User: The target is the lipopolysaccharide export system ATP-binding protein LptB.

Target sequence: MSRNPLLEVRNVVKIFGGFRALDGISFSLERGEILGLVGPNGSGKTTCINVISGLYKPDGGQVIFANRHVAGNAPHHMARLGINRTFQIPKPFHDLTVAQNILVVHSTHKQNTIGDPLEFVGLQEFATRKASSLTSGQQKLLDLARALASSPSLLLIDELAAGLSPSELDDVAHKLQLLASKGISLLVVEHLLGFVNQLTQRVIVMNAGKEIFEGNLTSAAKDEQVIEIYLGR

Starting minibinder: MTKEEKVKKIEELVKEMEEKANEYFKSEGLKNLAKIMLKEFFDLVKESDLEEAKEQLALQLVYMDILFGPFVDIPEIYNVLNA

This is the structural model for those sequences.
């Protein structure tokens, strides 16, 4: 592992009413890397991304980002630090146009990592329409554009694959790889290994709030614990 | 805090934010944008189970911090929601 990763998650614990949703999870993410965080529903993937993005304060452990201890910071502070995220079910401001949802974020960040975020995700022709009029897949792309408009150094992607067609997934995978090639680091949370396989060979497999496998996807697909977790569902 | 107490405090903060936005922004477009965002945010707070809406509230707070942050203490709203 790198001596100086962009993100380190160290023995992070999160408890809800006695239930250990995260049970001492640890992993690191390198600069410019796409890391897959995968596992079945209930494995703790969403809780992990919520702790990193500041929705939840961990009950134990450390989150280190760009050599700073950041655990427990609020979501807006995490965004200011360079950690931004997409949401599993994005619900933008209904009465704002597509352009207005991006302009609010983009107008305060002058860094030009990808150019126009709406053009990047292919929504520029919908700029004057209300965000509520978009299809579910388009709303996910708008949410990706919104998250990118702040020029994050770490982008957390929360189950983007659900609700996209195969051709849309191929296009998005290409775009995410382009972001990584430009130095944006990605943590991609998915429960399906197929989409992650298009993006990266490095994965963390979660079960019951812990990493149970870390390595490449080829090895994960042959690992007895990983197979058991996915087949027994 | 009870949800009713949170709603009451958020209403006060939202009203203050709208007043400050009207003083701070020169553009009627930006004033209108601020008004729409504050209305949708407060309606979400009033009408929702706050834990169930936590992700949407966080997304809206990130937007609000960008637009209002130069002249409003957004952490105060966040702290009330989580009190």
């Amino acid at each position: 592992m790198s001596r100086n990763p962009l993100l380190e998650v160290r023995n992070v614990v999160k408890i809800f009413g006695g239930f250990r949703a995260l049970d001492g999870i640890s992993f690191s993410l390198e600069r410019g890397e796409i890391l897959g965080l995968v596992g079945p529903n209930g494995s703790g993937k969403t809780t992990c991304i919520n702790v990193i993005s500041g929705l939840y304060k961990p009950d134990g452990g450390q989150v280190i980002f760009a050599n700073r201890h950041v655990a427990g910071n609020a979501p807006h502070h995490m965004a200011r630090l360079g950690i931004n995220r997409t949401f599993q079910i994005p619900k933008p401001f209904h009465d704002l146009t597509v352009a207005q949802n991006i302009l609010v974020v983009h107008s305060t960040h002058k860094q030009n990592t990808i150019g126009d975020p709406l053009e990047f995700v292919g929504l520029q022709e919908f700029a004057t329409r209300k965000a509520s009029s978009l299809t579910s897949g388009q709303q996910k792309l708008l949410d990706l554009a919104r998250a990118l408009a702040s020029s994050p150094s770490l982008l957390l992607i929360d189950e983007l694959a659900a609700g996209l067609s195969p051709s849309e997934l191929d296009d998005v995978a290409h775009k995410l790889q382009l972001l990584a090639s430009k130095g944006i680091s990605l943590l991609v949370v998915e429960h399906l290994l197929g989409f992650v396989n298009q993006l990266t060979q490095r994965v963390i497999v979660m079960n019951a709030g812990k990493e149970i496998f870390e390595g490449n996807l080829t090895s994960a697909a042959k690992d007895e614990q990983v197979i058991e977790i996915y087949l027994g569902r | 805090m009870t949800k009713e107490e949170k709603v009451k405090k958020i209403e006060e903060l939202v009203k203050e934010m709208e007043e400050k936005a009207n003083e701070y922004f020169k553009s009627e477009g930006l004033k209108n944008l601020a008004k729409i965002m504050l209305k949708e945010f407060f309606d979400l707070v009033k009408e929702s189970d706050l834990e169930e809406a936590k992700e949407q509230l966080a997304l809206q707070l990130v937007y609000m911090d960008i637009l209002f942050g130069p002249f409003v203490d957004i952490p105060e709203i966040y702290n009330v929601l989580n009190a």

All structures and binding outcomes here are computed predictions, not measurements.

The first variant combines G29→E and L59→Q. Binder G29, in helix 2, has no steady target contact; L59, in helix 3, rests against target F87 and R146. Is binding preserved?

Model: Preserved and greatly improved, the predictions say, so this becomes the incumbent, the design to build on. E29 meets target L103. Q59 keeps F87 and hydrogen-bonds to target R146 and the backbone of I89 and K91. An amide plausibly satisfies polar groups that leucine cannot, though neither replacement is tested alone.

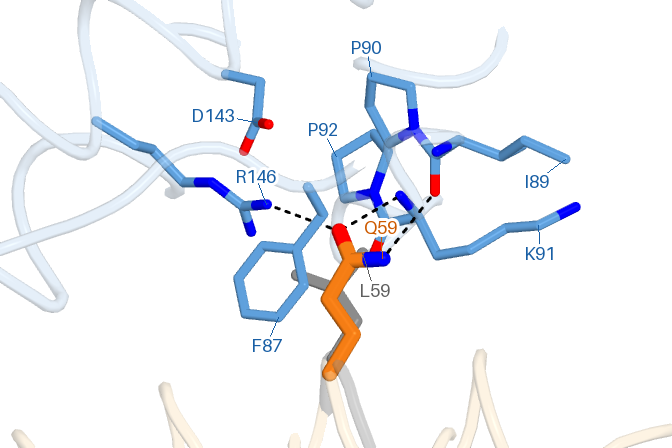
L59→Q near target F87, I89, K91 and R146, with the old side chain gray, the new one orange and target residues blue. These views use one predicted model apiece and draw its polar contacts as dashes; the text goes by what most predictions agree on, which may be fewer bonds.

User: Next come L33→I and L67→F. Binder L33 touches target L96, L103 and V104, while L67 grazes V104 and S107. My colleague expects poorer binding. Is that true?

Model: No, predicted binding is stronger, and both replacements join the incumbent. I33 lies against target L96, Q100 and L103, and F67 against V104 and H106. The pair may fit this largely nonpolar helix more snugly, but their contributions cannot be separated.

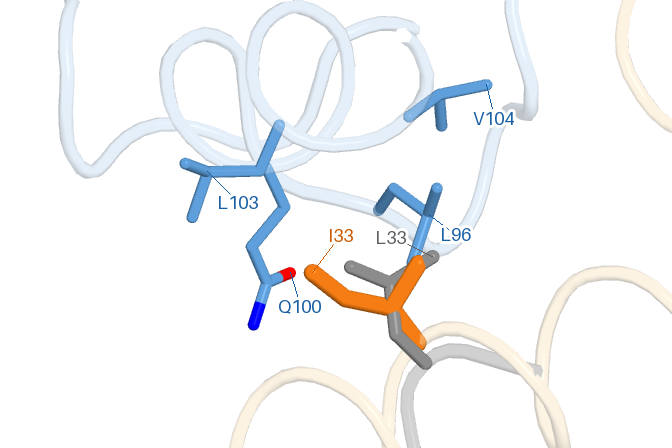
L33→I beside target L96, Q100, L103 and V104.

User: Binder F25, in a loop, has no lasting target contact. Statement: F25→Y would impair recognition. True?

Model: Not true; modelled recognition improves, and Y25 is carried forward. It only brushes target S107. Its hydroxyl may suit that polar edge, but so light a contact hardly explains the gain.

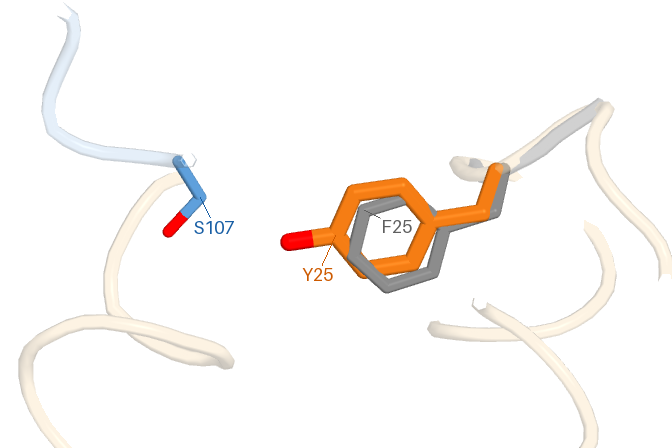
F25→Y beside target S107.

User: Binder Y63, in helix 3, contacts target V105 and R146 and hydrogen-bonds to N84 and the A147 backbone. True or false: Y63→D costs some binding.

Model: False; predicted binding is retained, without a gain, so Y63 stays. D63 touches target F93 and V105 and forms a salt bridge with R146, which loses its hydrogen bond to binder Q59. Gains may offset losses, or the ring may simply contribute little.

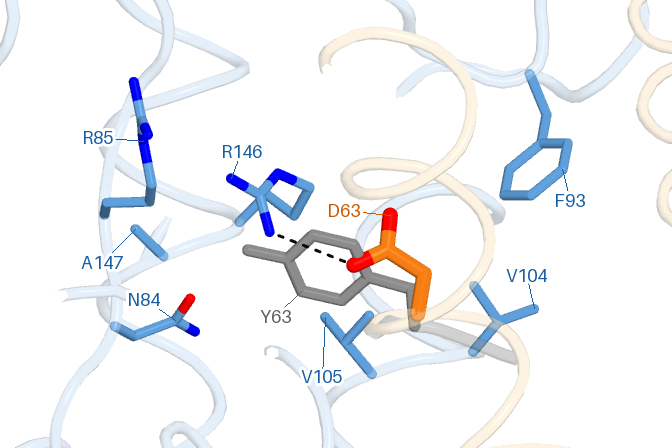
Y63→D among target N84, F93, V105 and R146.

User: Binder I33, in helix 2, sits against target L96, Q100 and L103. What is the net effect of I33→N?

Model: A large net loss in computed binding, so the incumbent keeps I33. N33 still reaches target L96, trades L103 for V104 and hydrogen-bonds to Q100. That bond probably cannot repay the cost of burying a polar amide among nonpolar side chains.

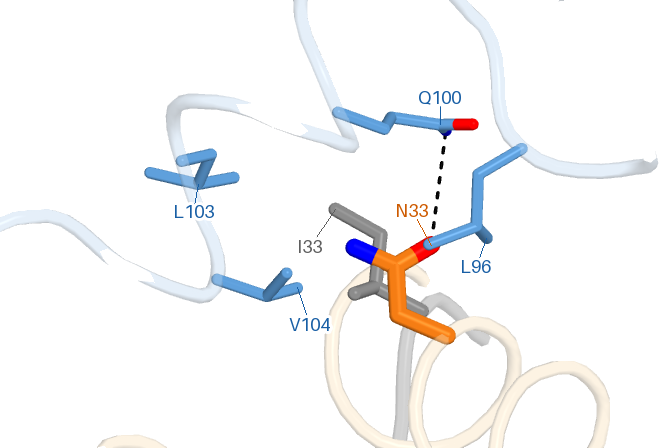
I33→N beside target L96, Q100, L103 and V104.

User: Binder Q60, in helix 3, touches target K91 and F93. Is binding preserved with Q60→E?

Model: Yes, essentially preserved in the prediction, and the incumbent stands. E60 keeps target F93 but leaves K91 rather than pairing with it, so the added charge appears to bring no benefit.

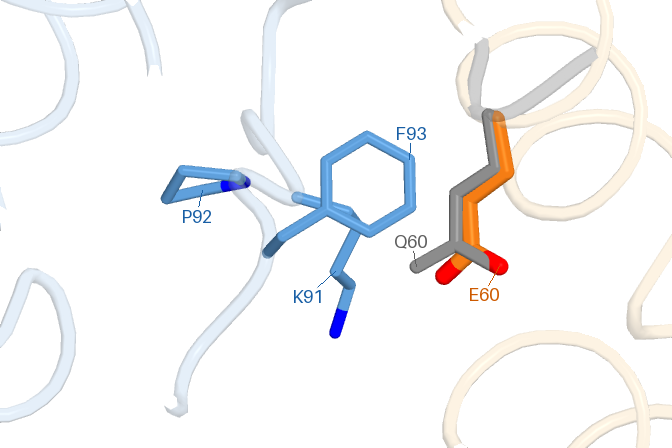
Q60→E near target K91, P92 and F93.

User: Binder E40, in helix 2, lies along target F93, H94 and D95, hydrogen-bonding to the H94 and D95 backbone. Binder E55, in helix 3, touches target L55 and F87 and forms a salt bridge with R85. My colleague thinks E40→D with E55→R binds more poorly. Your opinion?

Model: The predictions agree, by a wide margin, and neither replacement is kept. D40 holds the backbone bonds but otherwise contacts only target F93. R55 loses the salt bridge and merely skims target L55 and Y56. Shorter reach at 40, a positive charge near target R85, or both could be responsible.

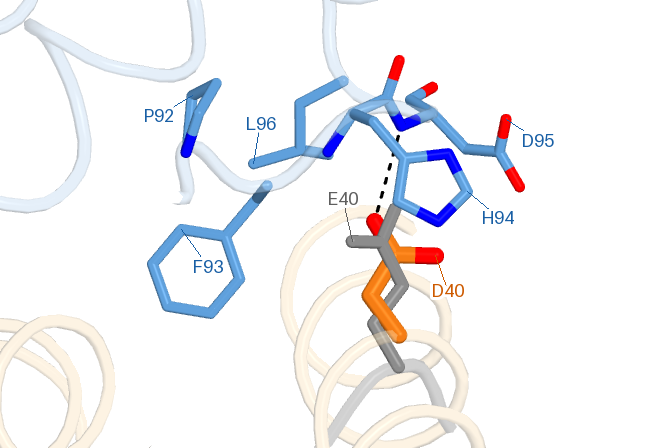
E40→D beside target F93, H94 and D95.

User: In binder helix 3, A53 makes no steady target contact and V62 touches target P75. Statement: A53→N with V62→I would impair recognition. True?

Model: Not true; predicted recognition stays steady, and the incumbent is unchanged. N53 also finds no partner. I62 adds target F87, while binder E55 loses F87 and its R85 salt bridge but bonds to target N50. These shifts may cancel out.

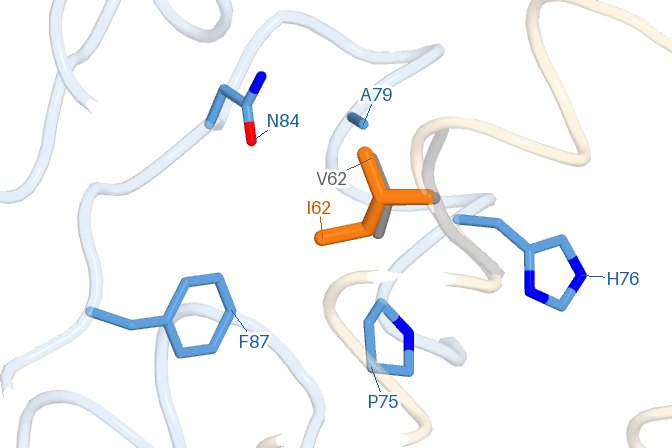
V62→I near target P75, H76 and F87.

User: Binder I66, in helix 3, leans on target V105. True or false: I66→H sacrifices some binding.

Model: False; computed binding holds level, and I66 remains. H66 keeps target V105 and hydrogen-bonds to H109. A new bond may add little when water could supply it equally well.

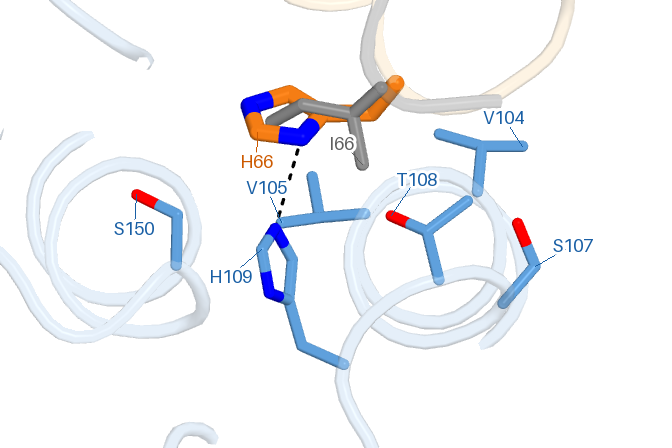
I66→H near target V105, T108 and H109.

User: In binder helix 2, I36 contacts target D95 and L96, while E40 bonds to the H94 and D95 backbone. What is the net effect of I36→D with E40→L?

Model: A large net loss in predicted binding, so both are set aside. D36 retains only target L96, and L40 touches F93 and D95 without the backbone bonds. The chemistry looks mismatched at both sites, with a charge against leucine and a hydrocarbon facing polar backbone, though either could dominate.

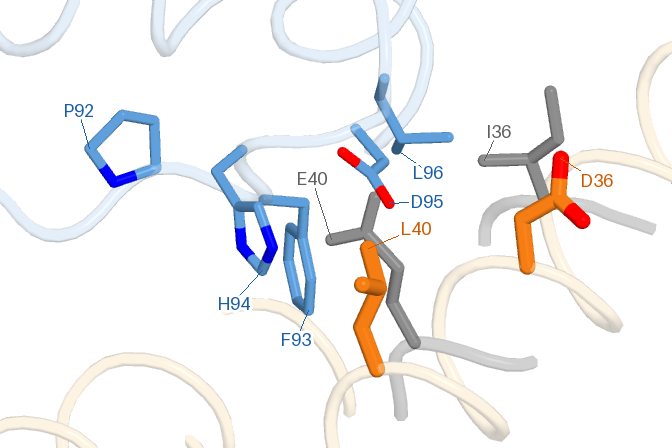
I36→D and E40→L along target F93, H94, D95 and L96.

User: Binder M64, in helix 3, rests on target F93. Does binding survive M64→A intact?

Model: No, it is predicted to fall sharply, and M64 stays. A64 has no stable target contact, and neighbouring binder Q60 and Y63 lose contacts too. Methionine may support the surrounding packing, so the lost F93 contact need not be the whole explanation.

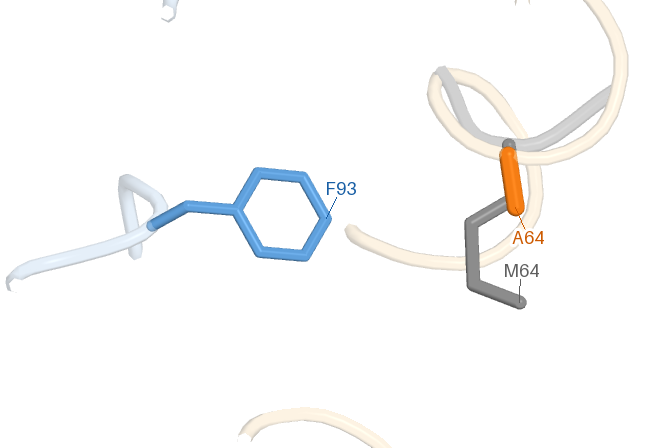
M64→A beside target F93.

User: Consider E40→N with F67→I. Binder E40 bonds to the target's H94 and D95 backbone, and F67, in helix 3, covers target V104. Is my colleague right to expect weaker binding?

Model: Yes, modelled binding is far weaker, and the incumbent holds. N40 keeps the backbone bonds and adds one to the target's D95 side chain, but loses F93. I67 only grazes target L103 and V105. Poorer packing at either position could account for the drop.

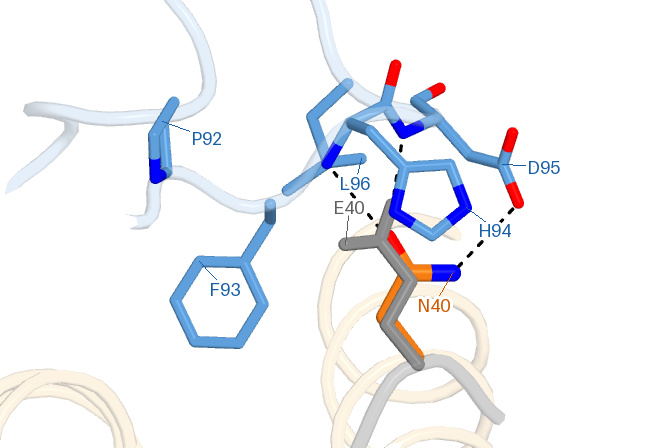
E40→N beside target F93, H94 and D95.

User: Binder E40 lies along target F93 to D95, and I66 meets target V105. Statement: E40→S with I66→V would impair recognition. True?

Model: True, recognition is predicted to suffer, so neither is adopted. V66 still meets target V105, whereas S40 scarcely reaches F93 and loses the backbone bonds. Serine is probably too short, although the smaller valine may also matter.

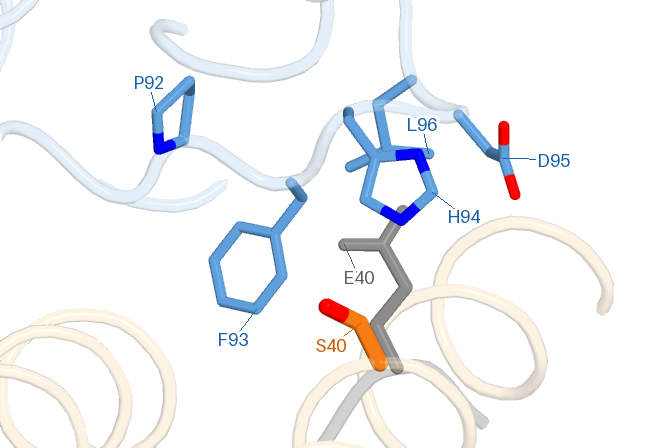
E40→S near target F93, H94 and D95.

User: The binder's own P75, in helix 4, just brushes target H76. True or false: P75→D costs some binding.

Model: False; it gains predicted binding and becomes the incumbent. D75 hydrogen-bonds to target H76 and H77 and nestles against H77. A carboxylate can accept hydrogen bonds from histidines, as proline's ring cannot, which likely explains the gain.

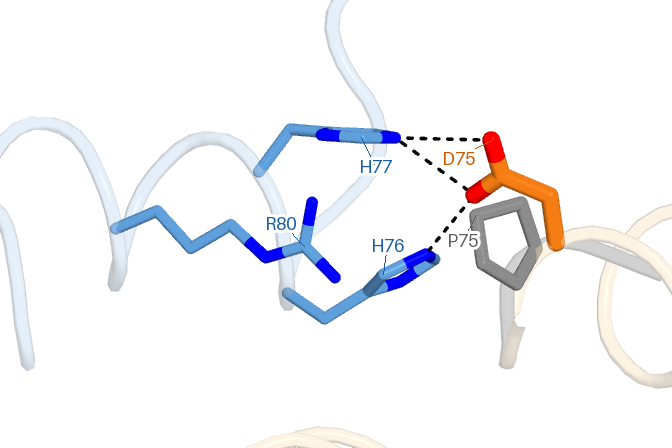
P75→D near target H76, H77 and R80.

User: Binder Y63 still contacts target V105 and R146 and bonds to N84 and the A147 backbone. What is the net effect of Y63→A?

Model: No net effect on computed binding, so Y63 is kept. A63 gives up those contacts and touches target F93. Since aspartate is also tolerated, tyrosine seems less important here than its contacts suggest.

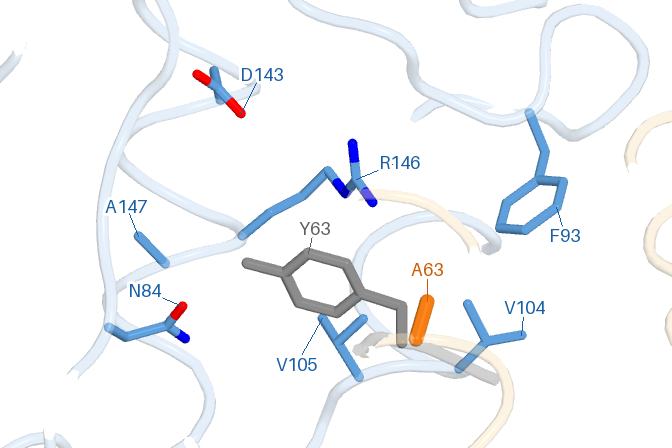
Y63→A among target N84, F93, V105 and R146.

User: Which design is best overall?

Model: The one carrying F25→Y, G29→E, L33→I, L59→Q, L67→F and P75→D. It is predicted to bind far better than the start, with a confidently modelled interface.

Final sequence: MTKEEKVKKIEELVKEMEEKANEYYKSEELKNIAKIMLKEFFDLVKESDLEEAKEQLAQQLVYMDIFFGPFVDIDEIYNVLNA

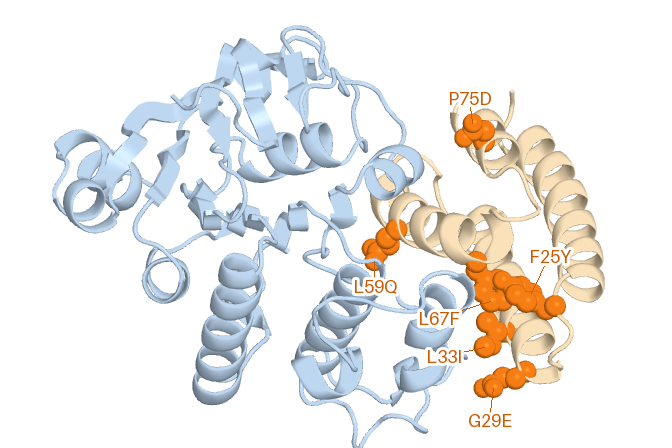
The final complex, with the target pale blue, the binder pale orange and side chains that differ from the start as orange spheres.

User: What does this target want from a binder?

Model: The predictions favor nonpolar packing flanked by well-placed polar groups. Single replacements support a hydrophobic residue at binder 33 against target L96 and L103, methionine over alanine at 64, aspartate at 75 beside target H76 and H77, and tyrosine at 25.

Paired replacements suggest, less directly, glutamine at binder 59 for the target's I89 and K91 backbone, phenylalanine at 67 on target V104, and glutamates at 29 near target Q100, at 40 along target F93 to D95, and at 55 opposite target R85. Binder positions 53, 60, 62 and 63 tolerate the replacements tried, and 66 accepts histidine.

The predictions argue against making 33 polar or truncating 64. They also urge caution with E40, since every variant replacing it fares worse, though always alongside another change.